Editing a minibinder against Staphylococcus aureus UreF

The target is the urease accessory protein UreF from Staphylococcus aureus.

Target sequence: ETYMQRNVIHDEQTFIAWLKMFLTEQLTYSDGLAMRLVYDALENNDAQKVLKIDKLLFVQNLPKETRVGAKQMGTRMVKLALELYDSEWITWYHQQMKEKHAKLNPAICFTMLGHHLGVDIETIIDYYLYQNVS

Starting binder: SKIERALRGFERRLKRLLREVKRKTKSKKAIREVKKQIRKILRVARRIAREMGDGELGDFFQVLLILYMSALLFAVRALKEAS

The predicted pose of the binder on its target:
């Protein structure tokens, strides 16, 4: 039935295990939803929606350290992706950061990269979340 | 150095990725394309490794993670086009 029924909490160790699984599923679901929305925006050539999602992801990273870390990784990912691939979307996204319209989020950049390479959105999400959760 | 050890580990991961591609397809074109992209990725990793010292090991691991994620996506594309 539910995950809770299988993992009855009866001590600190089982509580921590349940908590780790719960947080992992919540993080996976939230990032995956945002990536699906970005992929749809790319398919529809909707640059304004991409910028809205960029802002939303930045605001959702409430701790200051998390926002700095995501921007650092997003920036590095954009630069490395452009060394390897000629992506118009990633070039545009980098320019939006220079113009102060985007913060650069690694989930968005990775979605653009997979889209450029013709990879399906579910595979893009699986690889992104596996590398970040594990 | 710690950077060099990380780079050698990354090289082994990319060789493993290529073996997985070879297991999944007999397409010589797909295998050649992945091998060519892995070479390009290794050139980038080696250049960055020369620019970094052991005090920057965390940054270097992040670079390697990004490069590996890129290689995975490229391999998926190559396998899809071969099918």

All structures and effects described here come from a predictive model, not from measurement, and real binding may differ.

Round 1 makes the edit Q37F, which is predicted to bind far more weakly than the starting design, our reference until a variant beats it. Gln37, on the binder's second helix, lies against the target's Tyr85 and hydrogen bonds to it. Phenylalanine touches both Tyr85 and the target's Leu84 but cannot form that bond, and the binder's Phe74 also leaves Tyr85. This spot may need a polar partner more than extra hydrophobic surface.

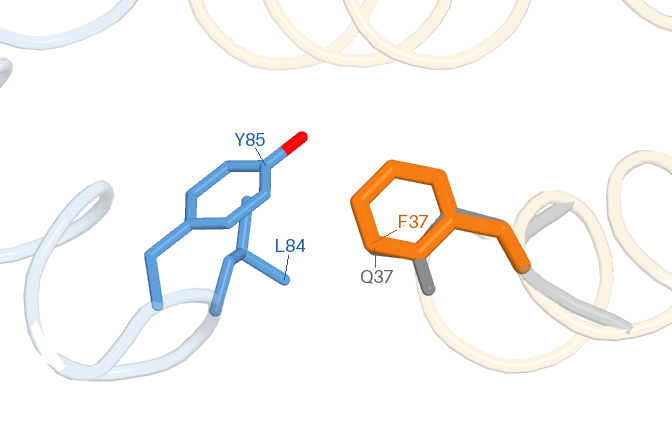
Q37F beside the target's Leu84 and Tyr85, with the old side chain overlaid in gray, the new one in orange and target residues in blue. Each close-up shows one of several predicted models, with close polar atoms joined by dashes; the discussion ignores those that don't recur across predictions.

Round 2 tries L73I/F74V on the binder's third helix and ranks far worse. In the reference, Leu73 sits among the target's Phe110, Leu113, Gly114 and Val119, while Phe74 rests on the target's Tyr85. The model cannot place the variant with confidence. Both new side chains branch close to the backbone, which may suit neither the helix nor the pocket, but their effects cannot be separated.

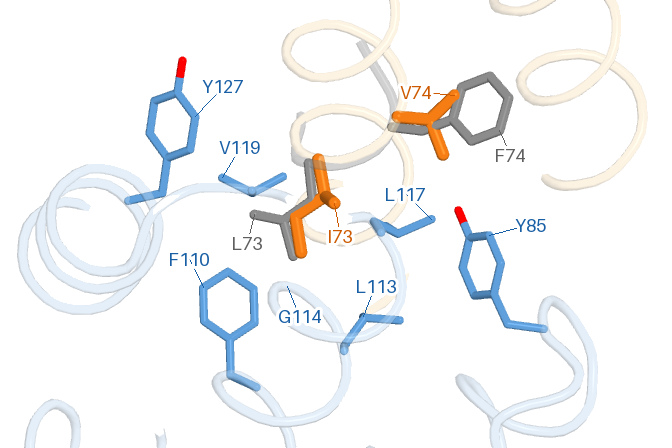
L73I/F74V laid onto the reference pose, near the target's Tyr85, Phe110, Leu113 and Val119.

With V63Y/M69P in round 3, predicted affinity falls sharply. Tyr63 keeps valine's contacts with the target's Arg76 and Leu80. Methionine at 69 reaches the target's Phe110, Tyr128 and Gln131, whereas proline retains only Phe110. Proline also lacks the backbone hydrogen that helical bonding requires, making it the likelier culprit in the middle of the third helix.

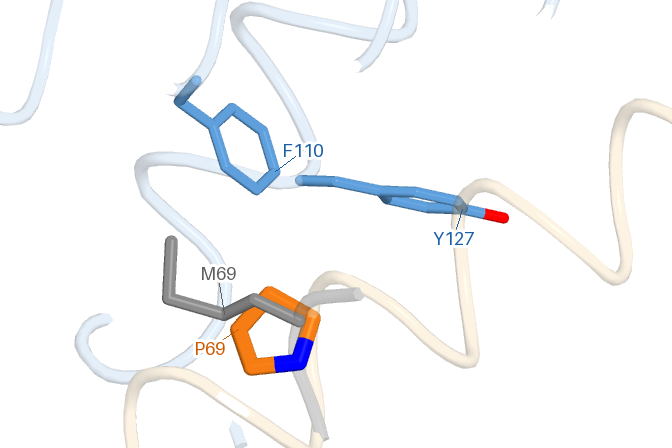
M69P, with the old binder overlaid, beside the target's Phe110 and Tyr127.

Round 4, Q62E/R77Y, ranks about the same as the reference and is not kept. The binder's Gln62 lies against the target's Met73 and Arg76 and hydrogen bonds to the arginine. Glutamate, nearly identical in shape, turns that bond into a salt bridge. Tyr77 rests on the target's Leu117 as arginine did, while the binder's Ser70 loses its hydrogen bond to the target's Tyr85. A new charge pair evidently does not guarantee a gain.

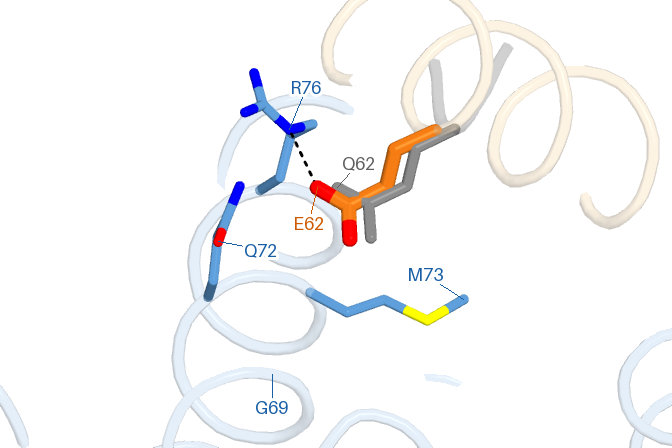
Q62E among the target's Gly69, Gln72, Met73 and Arg76.

In round 5, L73Q/F74L is predicted to weaken binding greatly. No reliable pose emerges, so the new contacts are unknown. Glutamine would bring a polar amide into the hydrophobic pocket that the binder's Leu73 fills, and leucine would offer the target's Tyr85 less surface than Phe74 does. Either could contribute.

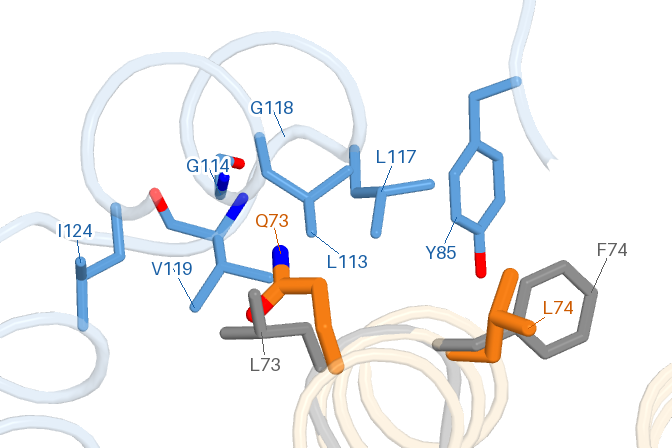
L73Q/F74L laid onto the reference pose, near the target's Tyr85, Leu113, Leu117 and Val119.

Round 6 tests Q62Y, and the variant ranks far worse. Tyrosine still touches the target's Met73 and Arg76, but it hydrogen bonds to the backbone of Met73 instead of to Arg76. The binder also loses the salt bridge from its Asp59 to Arg76 and the hydrogen bond from its Lys80 to the backbone of the target's Gly118. These losses at both ends of the helix suggest that the bulky ring disturbs how it sits.

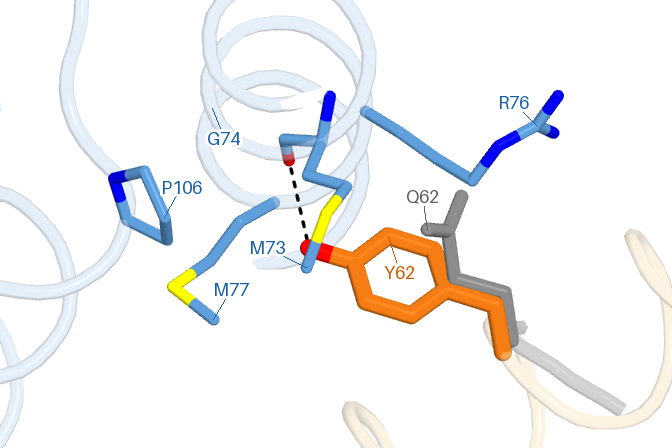
Q62Y near the target's Met73, Arg76, Met77 and Pro106.

L73Y, the only edit in round 7, is predicted to bind far worse. Leucine's contacts around the target's Phe110, Leu113 and Gly114 give way to a complex the model cannot settle. Changing this position alone is therefore enough to lose the pose, probably because the pocket cannot take a large ring tipped with a hydroxyl.

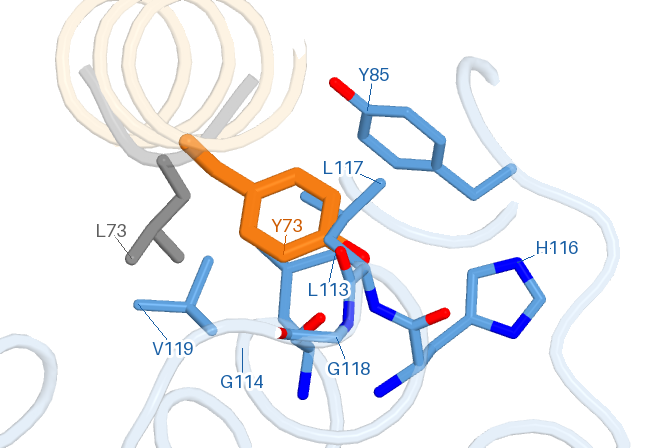
L73Y laid onto the reference pose, near the target's Leu113, Gly114, Leu117 and Val119.

Round 8 combines R47K/F74W, and predicted affinity falls. On the second helix, Lys47 preserves arginine's salt bridge with the target's Glu83. Trp74 keeps phenylalanine's contact with the target's Tyr85 and extends to its Leu117. Since nothing is visibly lost, the contacts do not explain the decline.

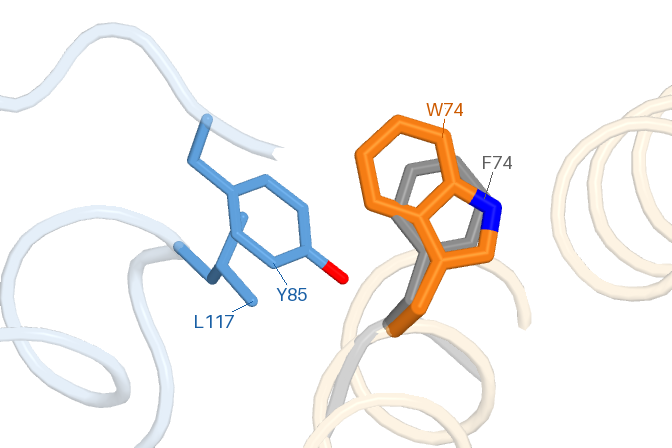
F74W beside the target's Tyr85 and Leu117.

In round 9, R47N is predicted to bind more weakly. Asparagine is short and uncharged, so the salt bridge with the target's Glu83 disappears and no lasting contact replaces it. With no other edit involved, this suggests that the long, positive arginine contributes to the interface.

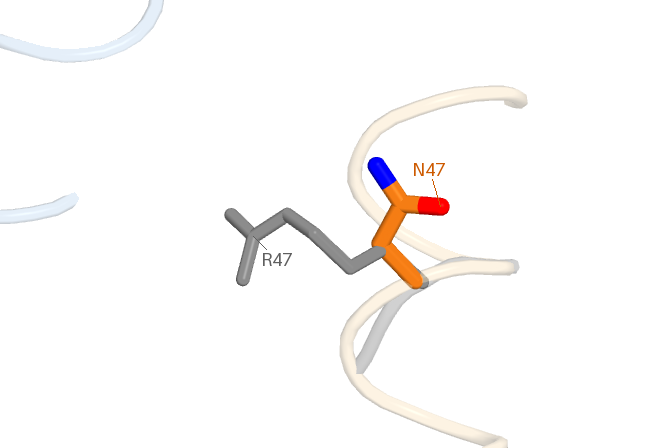
R47N with the old binder overlaid and no target residue near enough to be drawn.

Round 10 introduces L72K, which is predicted to bind more tightly and becomes the reference. Leucine at this third-helix position lies against the target's Tyr127, and so does lysine, so the contacts do not account for the gain. One possibility is that lysine's carbon chain covers the ring while its charged tip is better suited to the surrounding water.

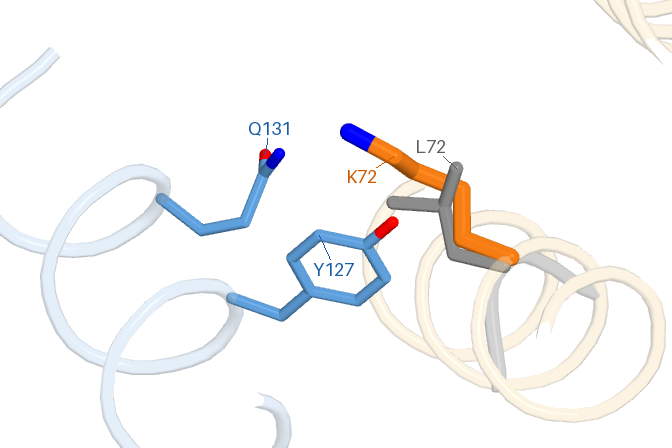
L72K beside the target's Tyr127 and Gln131.

Round 11 adds L65F/I66V to this new reference and ranks far worse. The binder's Leu65 only grazes the target's Met73, whereas phenylalanine reaches its Phe15, Leu19, Met73, Gln131 and Val133. Next door, shortening Ile66 to valine keeps the contacts with the target's Met77 and Leu80 but gives up Met73 and Arg76. The ring may crowd the interface, or the valine may leave a gap. Either way, touching more of the target need not make a better design.

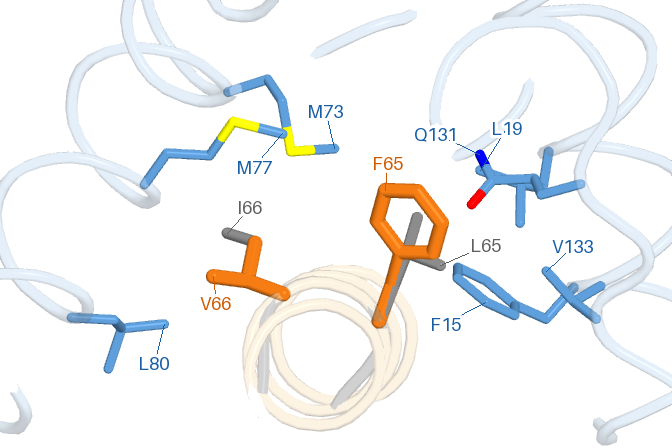
L65F/I66V, with the old binder overlaid, near the target's Phe15, Leu19, Met73, Met77 and Leu80.

With M69L/S70F in round 12, predicted affinity rises, and both edits join Lys72 in the reference. The binder's small Ser70 offers only a hydrogen bond to the target's Tyr85. Phenylalanine instead nestles among the target's Met77, Leu80, Ala81, Leu84, Tyr85 and Leu113. Leu69 keeps just Phe110 of methionine's partners. Elsewhere, the binder's Leu73 gains the target's Leu117, while its Lys40 leaves Leu84 and its Phe74 leaves Tyr85. Filling a hydrophobic hollow with Phe70 is the likely source of the gain, though neither edit is tested alone.

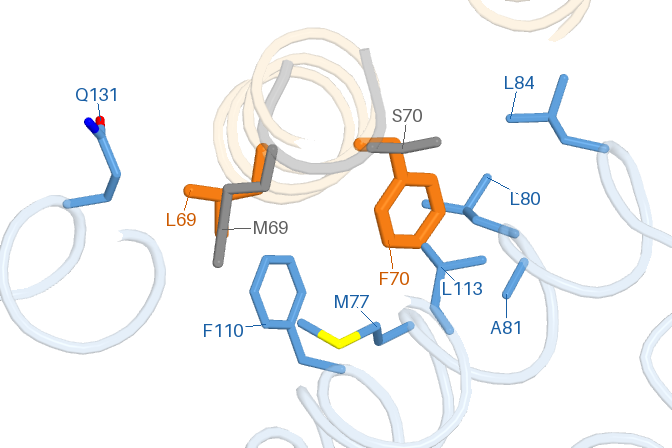
M69L/S70F among the target's Met77, Leu80, Ala81, Leu84, Phe110 and Leu113.

Round 13, L65I/L73N, is predicted to bind far more weakly. Once again the pose is uncertain. The binder's Leu65 has little contact to lose, while its Leu73 is surrounded by hydrophobic target side chains that would make poor partners for asparagine. Position 73 is the stronger suspect, in line with every earlier replacement there.

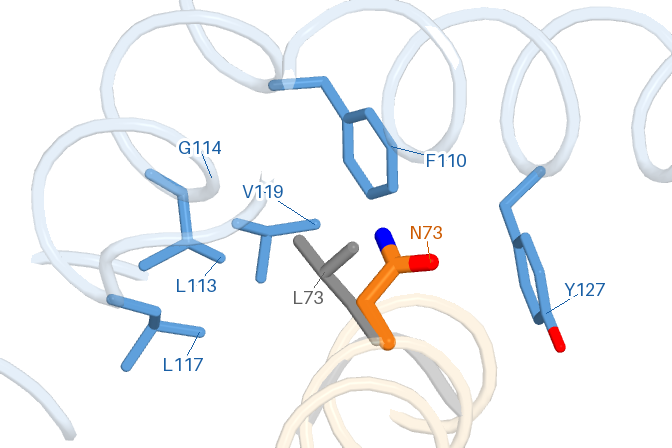
L73N laid onto the reference pose, near the target's Phe110, Leu113, Leu117 and Val119.

V44T/D59N leaves predicted affinity essentially unchanged in round 14, so the reference stays. Val44, on the second helix, merely brushes the target's Leu80, Glu83 and Leu84, and threonine's hydroxyl adds a hydrogen bond to Glu83. Asn59 stays against the target's Arg76 but lacks aspartate's charge and salt bridge, and the binder's Ile41 loses touch with the target's Leu84. These changes may cancel, or each may matter little.

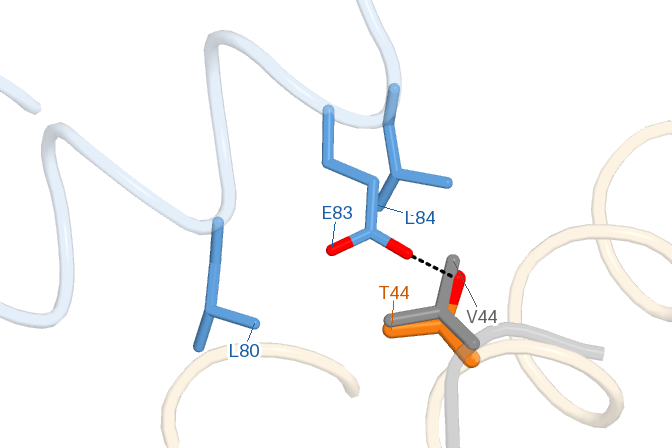
V44T beside the target's Leu80, Glu83 and Leu84.

Round 15 tries D59E/L69Q, which ranks level with the reference and is not adopted. Glutamate keeps the negative charge at 59, yet it only skims the target's Arg76 and forms no salt bridge. Gln69 trades leucine's contact with the target's Phe110 for glancing ones with Met77, Phe110 and Tyr128. Both positions appear fairly tolerant, and the salt bridge from 59 again looks dispensable.

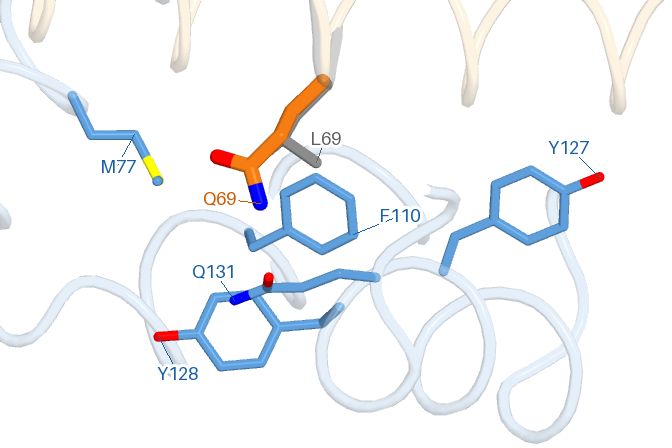
L69Q near the target's Met77, Phe110, Tyr127 and Tyr128.

In round 16, Y68F/F70L is predicted to weaken binding substantially. Removing the hydroxyl from the binder's Tyr68 ends a faint contact with the target's Gln131. Leu70 still meets the target's Leu80, Ala81, Leu84 and Leu113, but no longer reaches Met77 or Tyr85. An incompletely filled hollow is the more plausible cause, although the edit at 68 cannot be excluded.

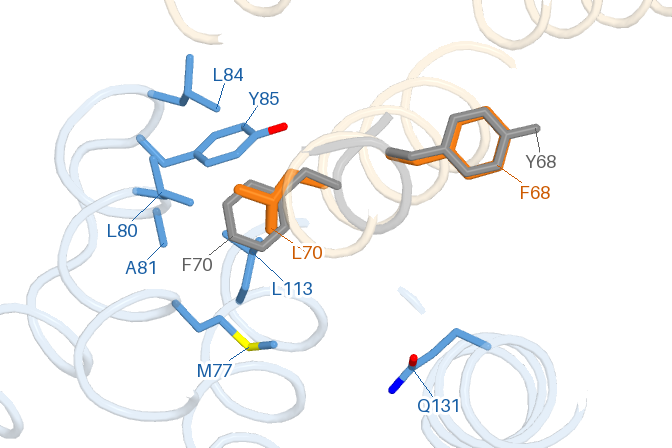
Y68F/F70L near the target's Met77, Leu80, Leu84, Tyr85, Leu113 and Gln131.

The best design overall is the reference from round 12, carrying M69L/S70F/L72K. It ranks far better than the start, and its modelled interface is confident.

Final binder: SKIERALRGFERRLKRLLREVKRKTKSKKAIREVKKQIRKILRVARRIAREMGDGELGDFFQVLLILYLFAKLFAVRALKEAS

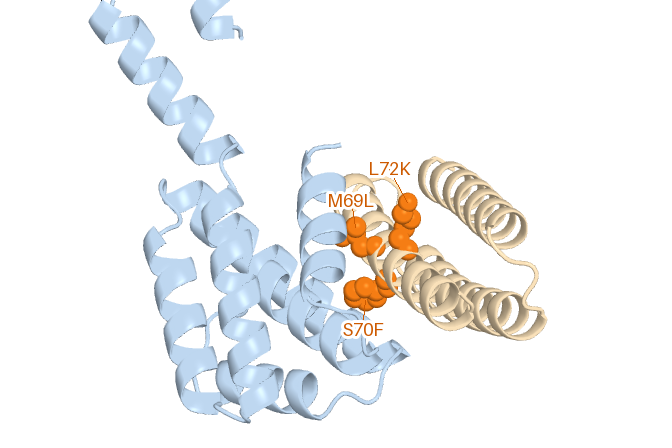
The whole final complex, with the target in pale blue, the binder in pale orange and the side chains that differ from the start as orange spheres.

The predictions favor a binder whose third helix fits hydrophobic side chains closely into UreF. Leucine is preferred at 73, in the pocket around the target's Phe110, Leu113, Gly114, Leu117 and Val119. Phenylalanine appears to suit 70, spanning the hollow between the target's Met77 and Tyr85, with Ile66 alongside on the target's Met77 and Leu80. At 72, lysine is favored over leucine against the target's Tyr127.

Around this core, the predictions favor polar partners: Gln37 for the target's Tyr85, Arg47 for its Glu83, and glutamine, or perhaps glutamate, at 62 for its Arg76. Binder positions 44, 59, 69 and 77 seem more forgiving, though they were varied only in paired edits. The changes to avoid are replacing Leu73, putting aromatic rings at 37 or 62 and removing the charge at 47. On the less direct evidence of paired edits, the predictions also argue against proline within the third helix and against smaller side chains at 66 or 70.